# Minibinder substitutions against a Rieske domain protein

A strand tyrosine, offering both an aromatic face and a hydroxyl group, marked the binding site on the target, a Rieske domain-containing protein from Betaproteobacteria. All structures and binding effects described here were computed, and none was measured.

Target sequence: MSDLPPPQHWFDVPGAPAPGTLLGLRDTLVDGAACMHTVQTFKLLLLRSGPEVKAYVNRCAHFGVPLAEKQQHLIYTPHTSVSCNVHYAQYRWSDGLCTSGDCEGESLLPIPLEVDAQGHIRIAQDAPTP

Starting minibinder, 93 residues: QSEREIKLDQIKKVMREIEDGKISSKAEAVEAIKEVNRIIAEMEATEEERRRYNEHRQEGVNIIHKIRKDPNLTDKEAQEMALKHVEEFMRMQ

That tyrosine, Tyr88, lay against binder Lys34, Val61 and Ile64 and hydrogen bonded to binder Asn37. The binder's helix 2 also met target Gln72 and His73, while helix 3 ran across target Ile75 toward Gln90 and Ser100. Each mutant was built from, and compared with, the baseline, meaning the best design up to that point.

## 1. V61F

V61F was predicted to bind more weakly than the starting design. Binder Val61, on helix 3, had nestled among target Ile75, Tyr88 and Gln90. The mutant could not be placed reliably, suggesting that a phenyl ring was too bulky for this space.

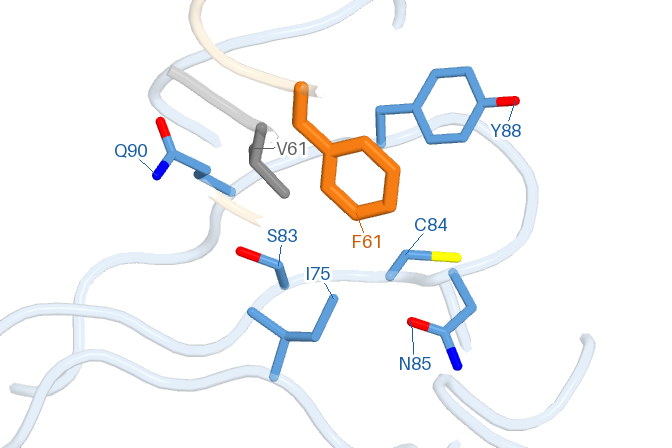
V61F, with the old side chain in gray, the new one in orange and target residues, including Ile75, Tyr88 and Gln90, in blue. Only one of the repeated predictions is pictured each time, with dashes for its possible hydrogen bonds; some don't hold up in repeat predictions, and the text doesn't count them.

## 2. E42I/N54Q/Q58N

E42I/N54Q/Q58N scored far below the baseline and gave no dependable complex. Binder Glu42 had hydrogen bonded to target His73, binder Asn54 to the target Tyr76 backbone, and binder Gln58 had rested on target Ile75. An isoleucine side chain cannot hydrogen bond, and both amides changed reach, so any of the three could have contributed.

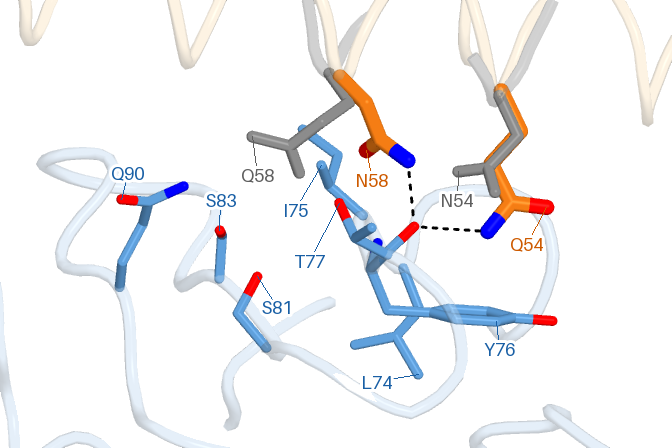
Q58N and N54Q beside target Ile75, Tyr76 and Thr77.

## 3. R57M

With R57M, predicted affinity rose, and the mutant became the baseline. On binder helix 3, Arg57 had hydrogen bonded to the backbone of target Gln72 and His73 and leaned on Ile75. Methionine kept only the Ile75 contact. A flexible, nonpolar chain may have covered that isoleucine without the cost of partly burying a charge.

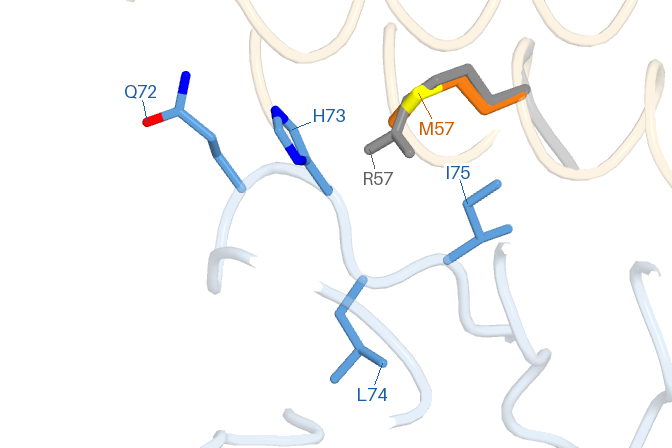
R57M near target Gln72, His73 and Ile75.

## 4. H65N

H65N scored about level with the baseline and was not kept. Like the histidine, binder Asn65 hydrogen bonded to target Gln90, Ser100 and the Tyr88 backbone. The ring's packing on Gln90 and Ser100 disappeared, perhaps offset by new contacts from binder Val61 to target Ser83 and from binder Asn62 to target Gln90.

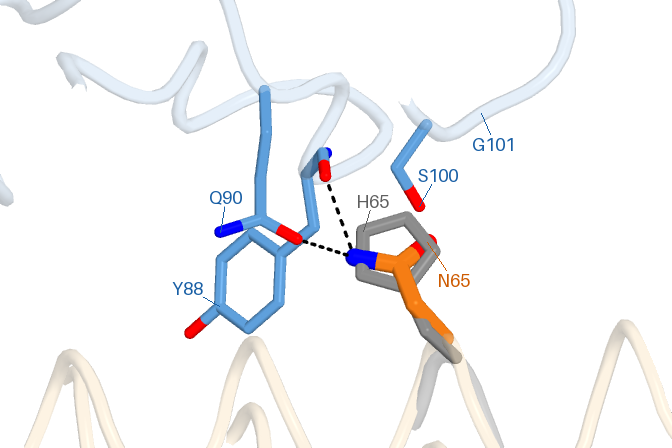
H65N with target Tyr88, Gln90 and Ser100.

## 5. K34V/A41S/V61F

K34V/A41S/V61F was a far poorer predicted binder, with no reliable placement. Binder Lys34 and Val61 had both touched target Tyr88, and binder Ala41 had sat against target His73. V61F had already been unfavorable alone, making it a likely contributor, although the two helix 2 substitutions were never tested separately.

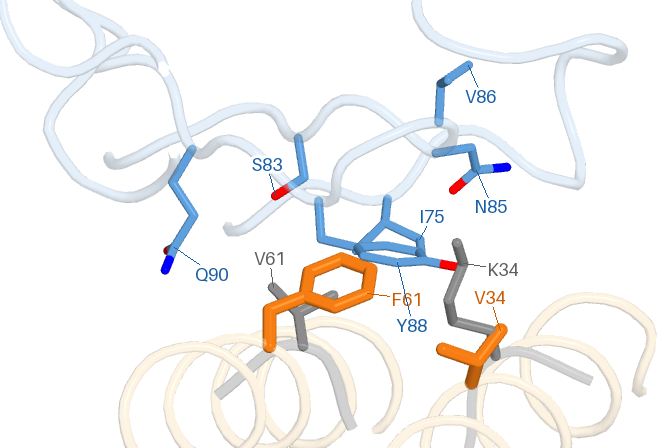
V61F and K34V around target Ile75, Val86 and Tyr88.

## 6. R68Q

Predicted affinity fell sharply with R68Q. Binder Arg68, on helix 3, had hydrogen bonded to the backbone of His87 in a target loop. Glutamine is shorter and uncharged and may have failed to hold that loop, but the modelled complex was too uncertain to confirm this.

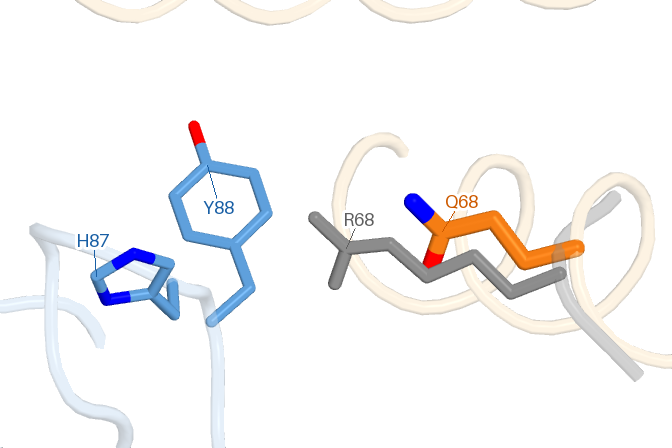
R68Q next to target His87 and Tyr88.

## 7. K34H/E42M/V61G

K34H/E42M/V61G was predicted to bind far more weakly, and its position on the target was unresolved. Binder Glu42 had only grazed target Gln72 and His73 in this baseline, whereas binder Lys34 and Val61 had pressed on target Tyr88. Glycine removes side-chain packing and tends to destabilize helices, so V61G was a plausible cause, though not an isolated one.

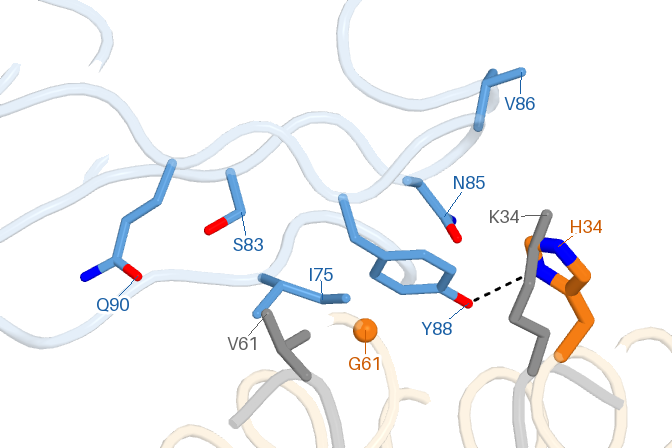
K34H and V61G with target Ile75, Val86, Tyr88 and Gln90.

## 8. V61F

V61F, now made alongside Met57, scored far below the baseline. Once again, no trustworthy complex emerged when the binder valine between target Ile75, Tyr88 and Gln90 was enlarged. Methionine one helical turn away had apparently made no room for the ring.

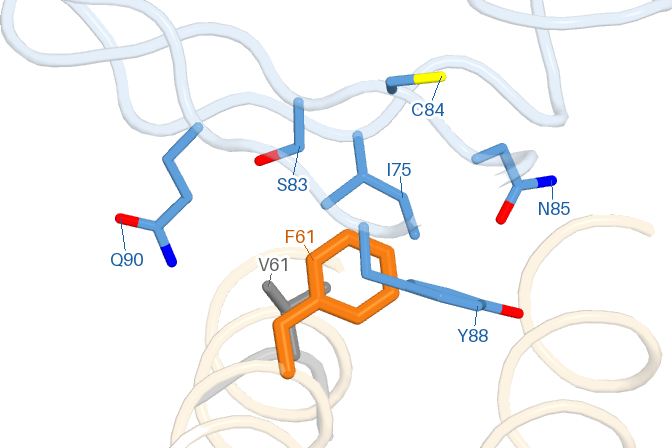
V61F among target Ile75, Ser83, Tyr88 and Gln90.

## 9. I64L

I64L made a much poorer predicted binder. Ile64, on binder helix 3, had lain against target Tyr88, and the leucine mutant lacked a well-defined binding mode. The two residues match in size and differ in branching, so side-chain shape seemed to matter beyond hydrophobicity alone.

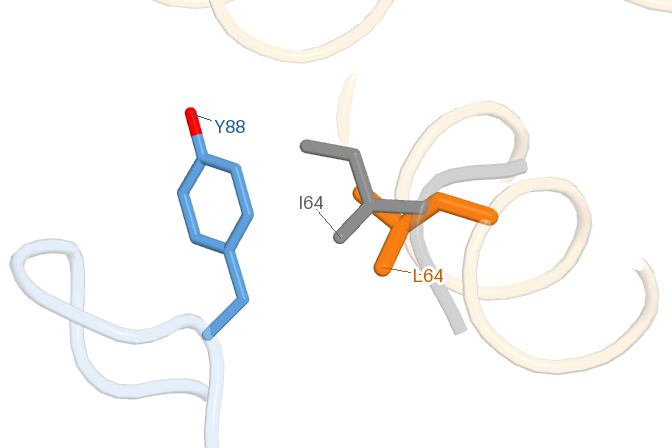
I64L beside target Tyr88.

## 10. A41Q/M57I/N62K

Predicted affinity fell with A41Q/M57I/N62K, and the bound arrangement became uncertain. Binder Ala41 had sat close to target Gln72 and His73, binder Met57 had covered target Ile75, and binder Asn62 had merely brushed target Gln90. Crowding at 41 or shorter reach at 57 could have been responsible, but neither was separable from the added charge at 62.

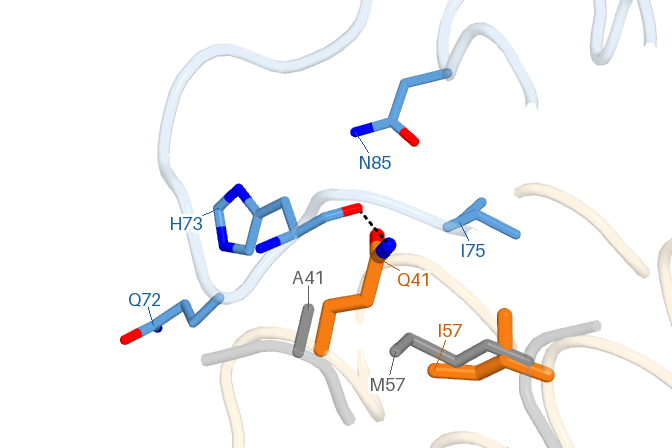
A41Q and M57I near target Gln72, His73 and Ile75.

## 11. I64F

I64F was predicted to bind far more tightly and joined R57M in the baseline. Binder Phe64 still contacted target Tyr88, probably giving it a broader, better-matched surface than isoleucine or leucine could.

Neighboring contacts shifted too. Binder His65 gained packing against target Tyr88 and lost its hydrogen bond to Gln90. Binder Arg68 exchanged its bond to the target His87 backbone for a salt bridge with Asp102, which may have supplied part of the gain.

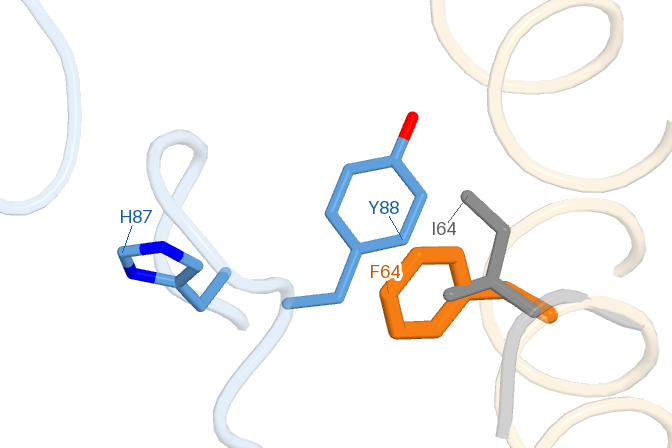
I64F with target His87 and Tyr88.

## 12. M57W

M57W scored far below the new baseline. Binder Met57 had rested on target Ile75, and no convincing complex formed with tryptophan. Arginine and methionine, both slender and flexible, had been accommodated here, which suggested that the rigid indole was too wide.

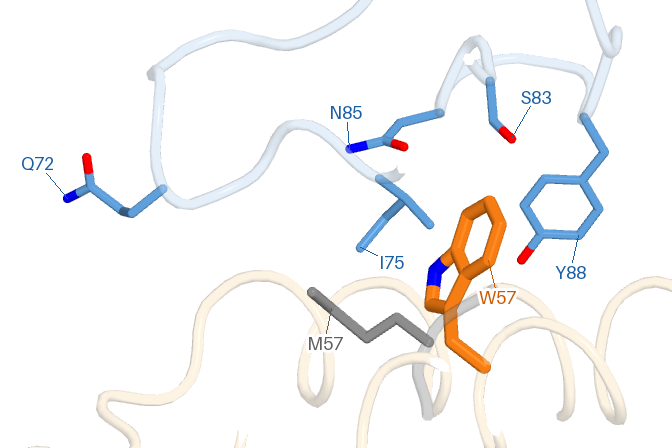
M57W amid target Gln72, Ile75, Asn85 and Tyr88.

## 13. A41F/F64K/R68S

For A41F/F64K/R68S, predicted affinity fell steeply, leaving no credible placement. The binder lost both the ring that had met target Tyr88 and the arginine that had paired with target Asp102, while gaining bulk where Ala41 had touched target His73. Each was a plausible liability, and their shares remained unknown.

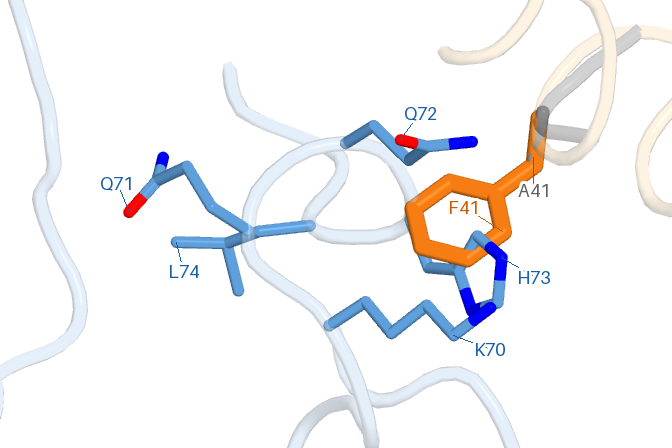
A41F, laid onto the earlier design's pose, near target Gln71, Gln72 and His73.

## 14. H65N

H65N, retried with Phe64 present, was a better predicted binder and was carried forward. Binder His65 had packed against target Tyr88, Gln90 and Ser100. Asparagine gave up that packing, kept the hydrogen bond to the Tyr88 backbone and added one to Gln90.

In mutant 4, the histidine being replaced already had a Gln90 bond, which may explain why the same substitution was neutral then. Its value depended on the neighboring residue at binder position 64.

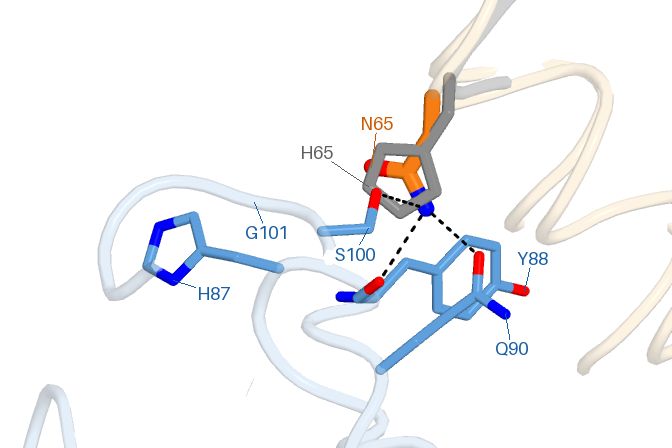
H65N alongside target His87, Tyr88, Gln90 and Ser100.

## 15. K34N/G60E/R68G

K34N/G60E/R68G was predicted to bind much more weakly and could not be positioned with confidence. Binder Lys34 had contacted target Tyr88 and the Val86 backbone, and binder Arg68 had formed the salt bridge to target Asp102. Besides removing both long side chains, the mutant put a glutamate where binder Gly60 had skimmed Tyr88, possibly crowding the ring.

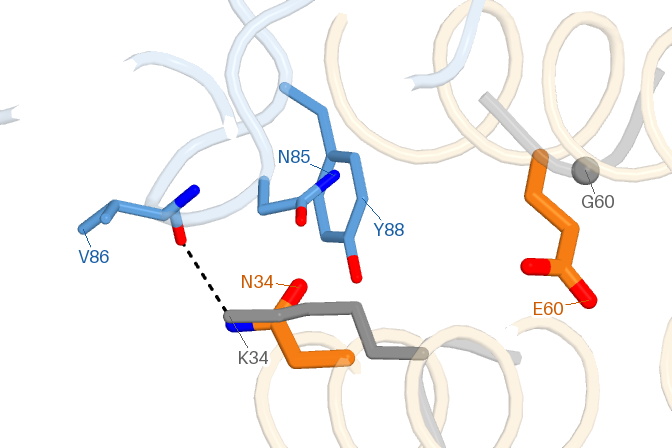
K34N and G60E by target Asn85, Val86 and Tyr88.

## 16. N54Y

N54Y scored below the baseline. Asn54, on binder helix 3, had touched target Tyr76 and hydrogen bonded to its backbone. Tyrosine bonded to the target Gln72 backbone instead, and binder Val61 lost contact with target Ser83. The short amide appeared better sized to meet the strand carrying Tyr76.

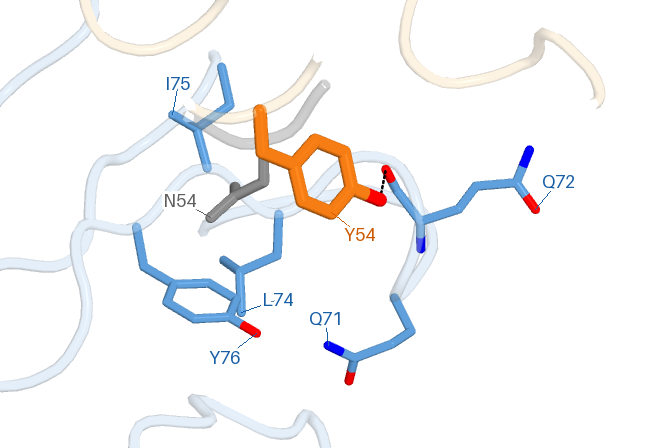
N54Y with target Gln72, Ile75 and Tyr76.

## 17. K7Y/E19R/E42D

K7Y/E19R/E42D scored above the baseline and replaced it. On helix 2, binder Asp42 hydrogen bonded to target His73, where Glu42 had by then only packed, and binder Arg50 regained contact with target Gln72. Binder positions 7 and 19, on helix 1, made no lasting target contact before or after. E42D offered the most direct explanation, but effects of the other two on the fold or overall charge could not be excluded.

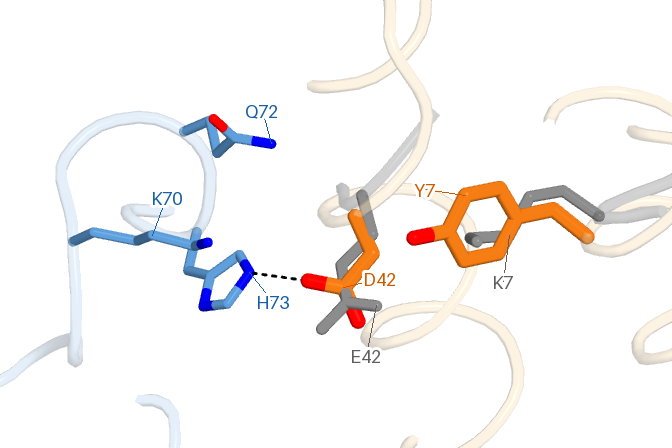
E42D and K7Y, shown with target Lys70, Gln72 and His73.

## Final design

The best design overall was mutant 17, which carried K7Y/E19R/E42D/R57M/I64F/H65N and was predicted to bind far more tightly than the start.

Final sequence: QSEREIYLDQIKKVMREIRDGKISSKAEAVEAIKEVNRIIADMEATEEERRRYNEHMQEGVNIFNKIRKDPNLTDKEAQEMALKHVEEFMRMQ

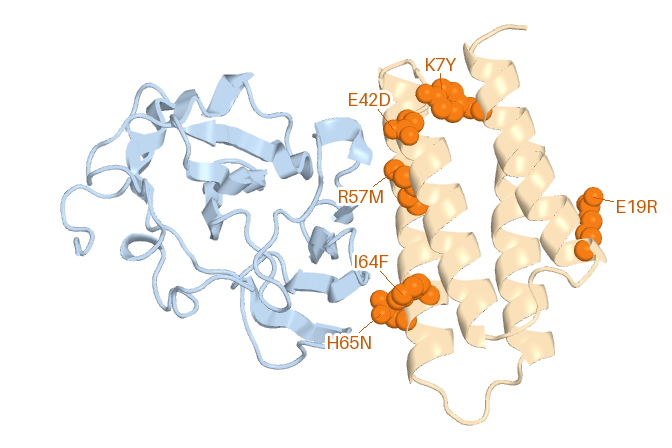
The final complex, with the target in pale blue, the binder in pale orange and side chains that differ from the start as orange spheres.

## What the target wants from a binder

The predictions favored a close fit around target Tyr88: an aromatic ring at binder position 64 and a compact valine at 61, with Lys34 packing on the tyrosine and Asn37 hydrogen bonding to it. With Phe64 present, a small amide at binder position 65 was preferred beside the Tyr88 backbone. A long, positive arginine at 68 suited the target's His87 and Asp102 loops.

Toward the other end of the site, the models favored flexible, nonpolar Met57 from the binder over target Ile75, and short, polar Asn54 against the target Tyr76 backbone. Binder Ala41 and Asp42 suited target His73, although the evidence for both came only from combined substitutions.

The predictions argued against large rings at binder positions 54, 57 and 61, leucine at 64, and shorter, uncharged residues at 68. Among single substitutions, added aromatic bulk was favored only at 64, facing the target's tyrosine.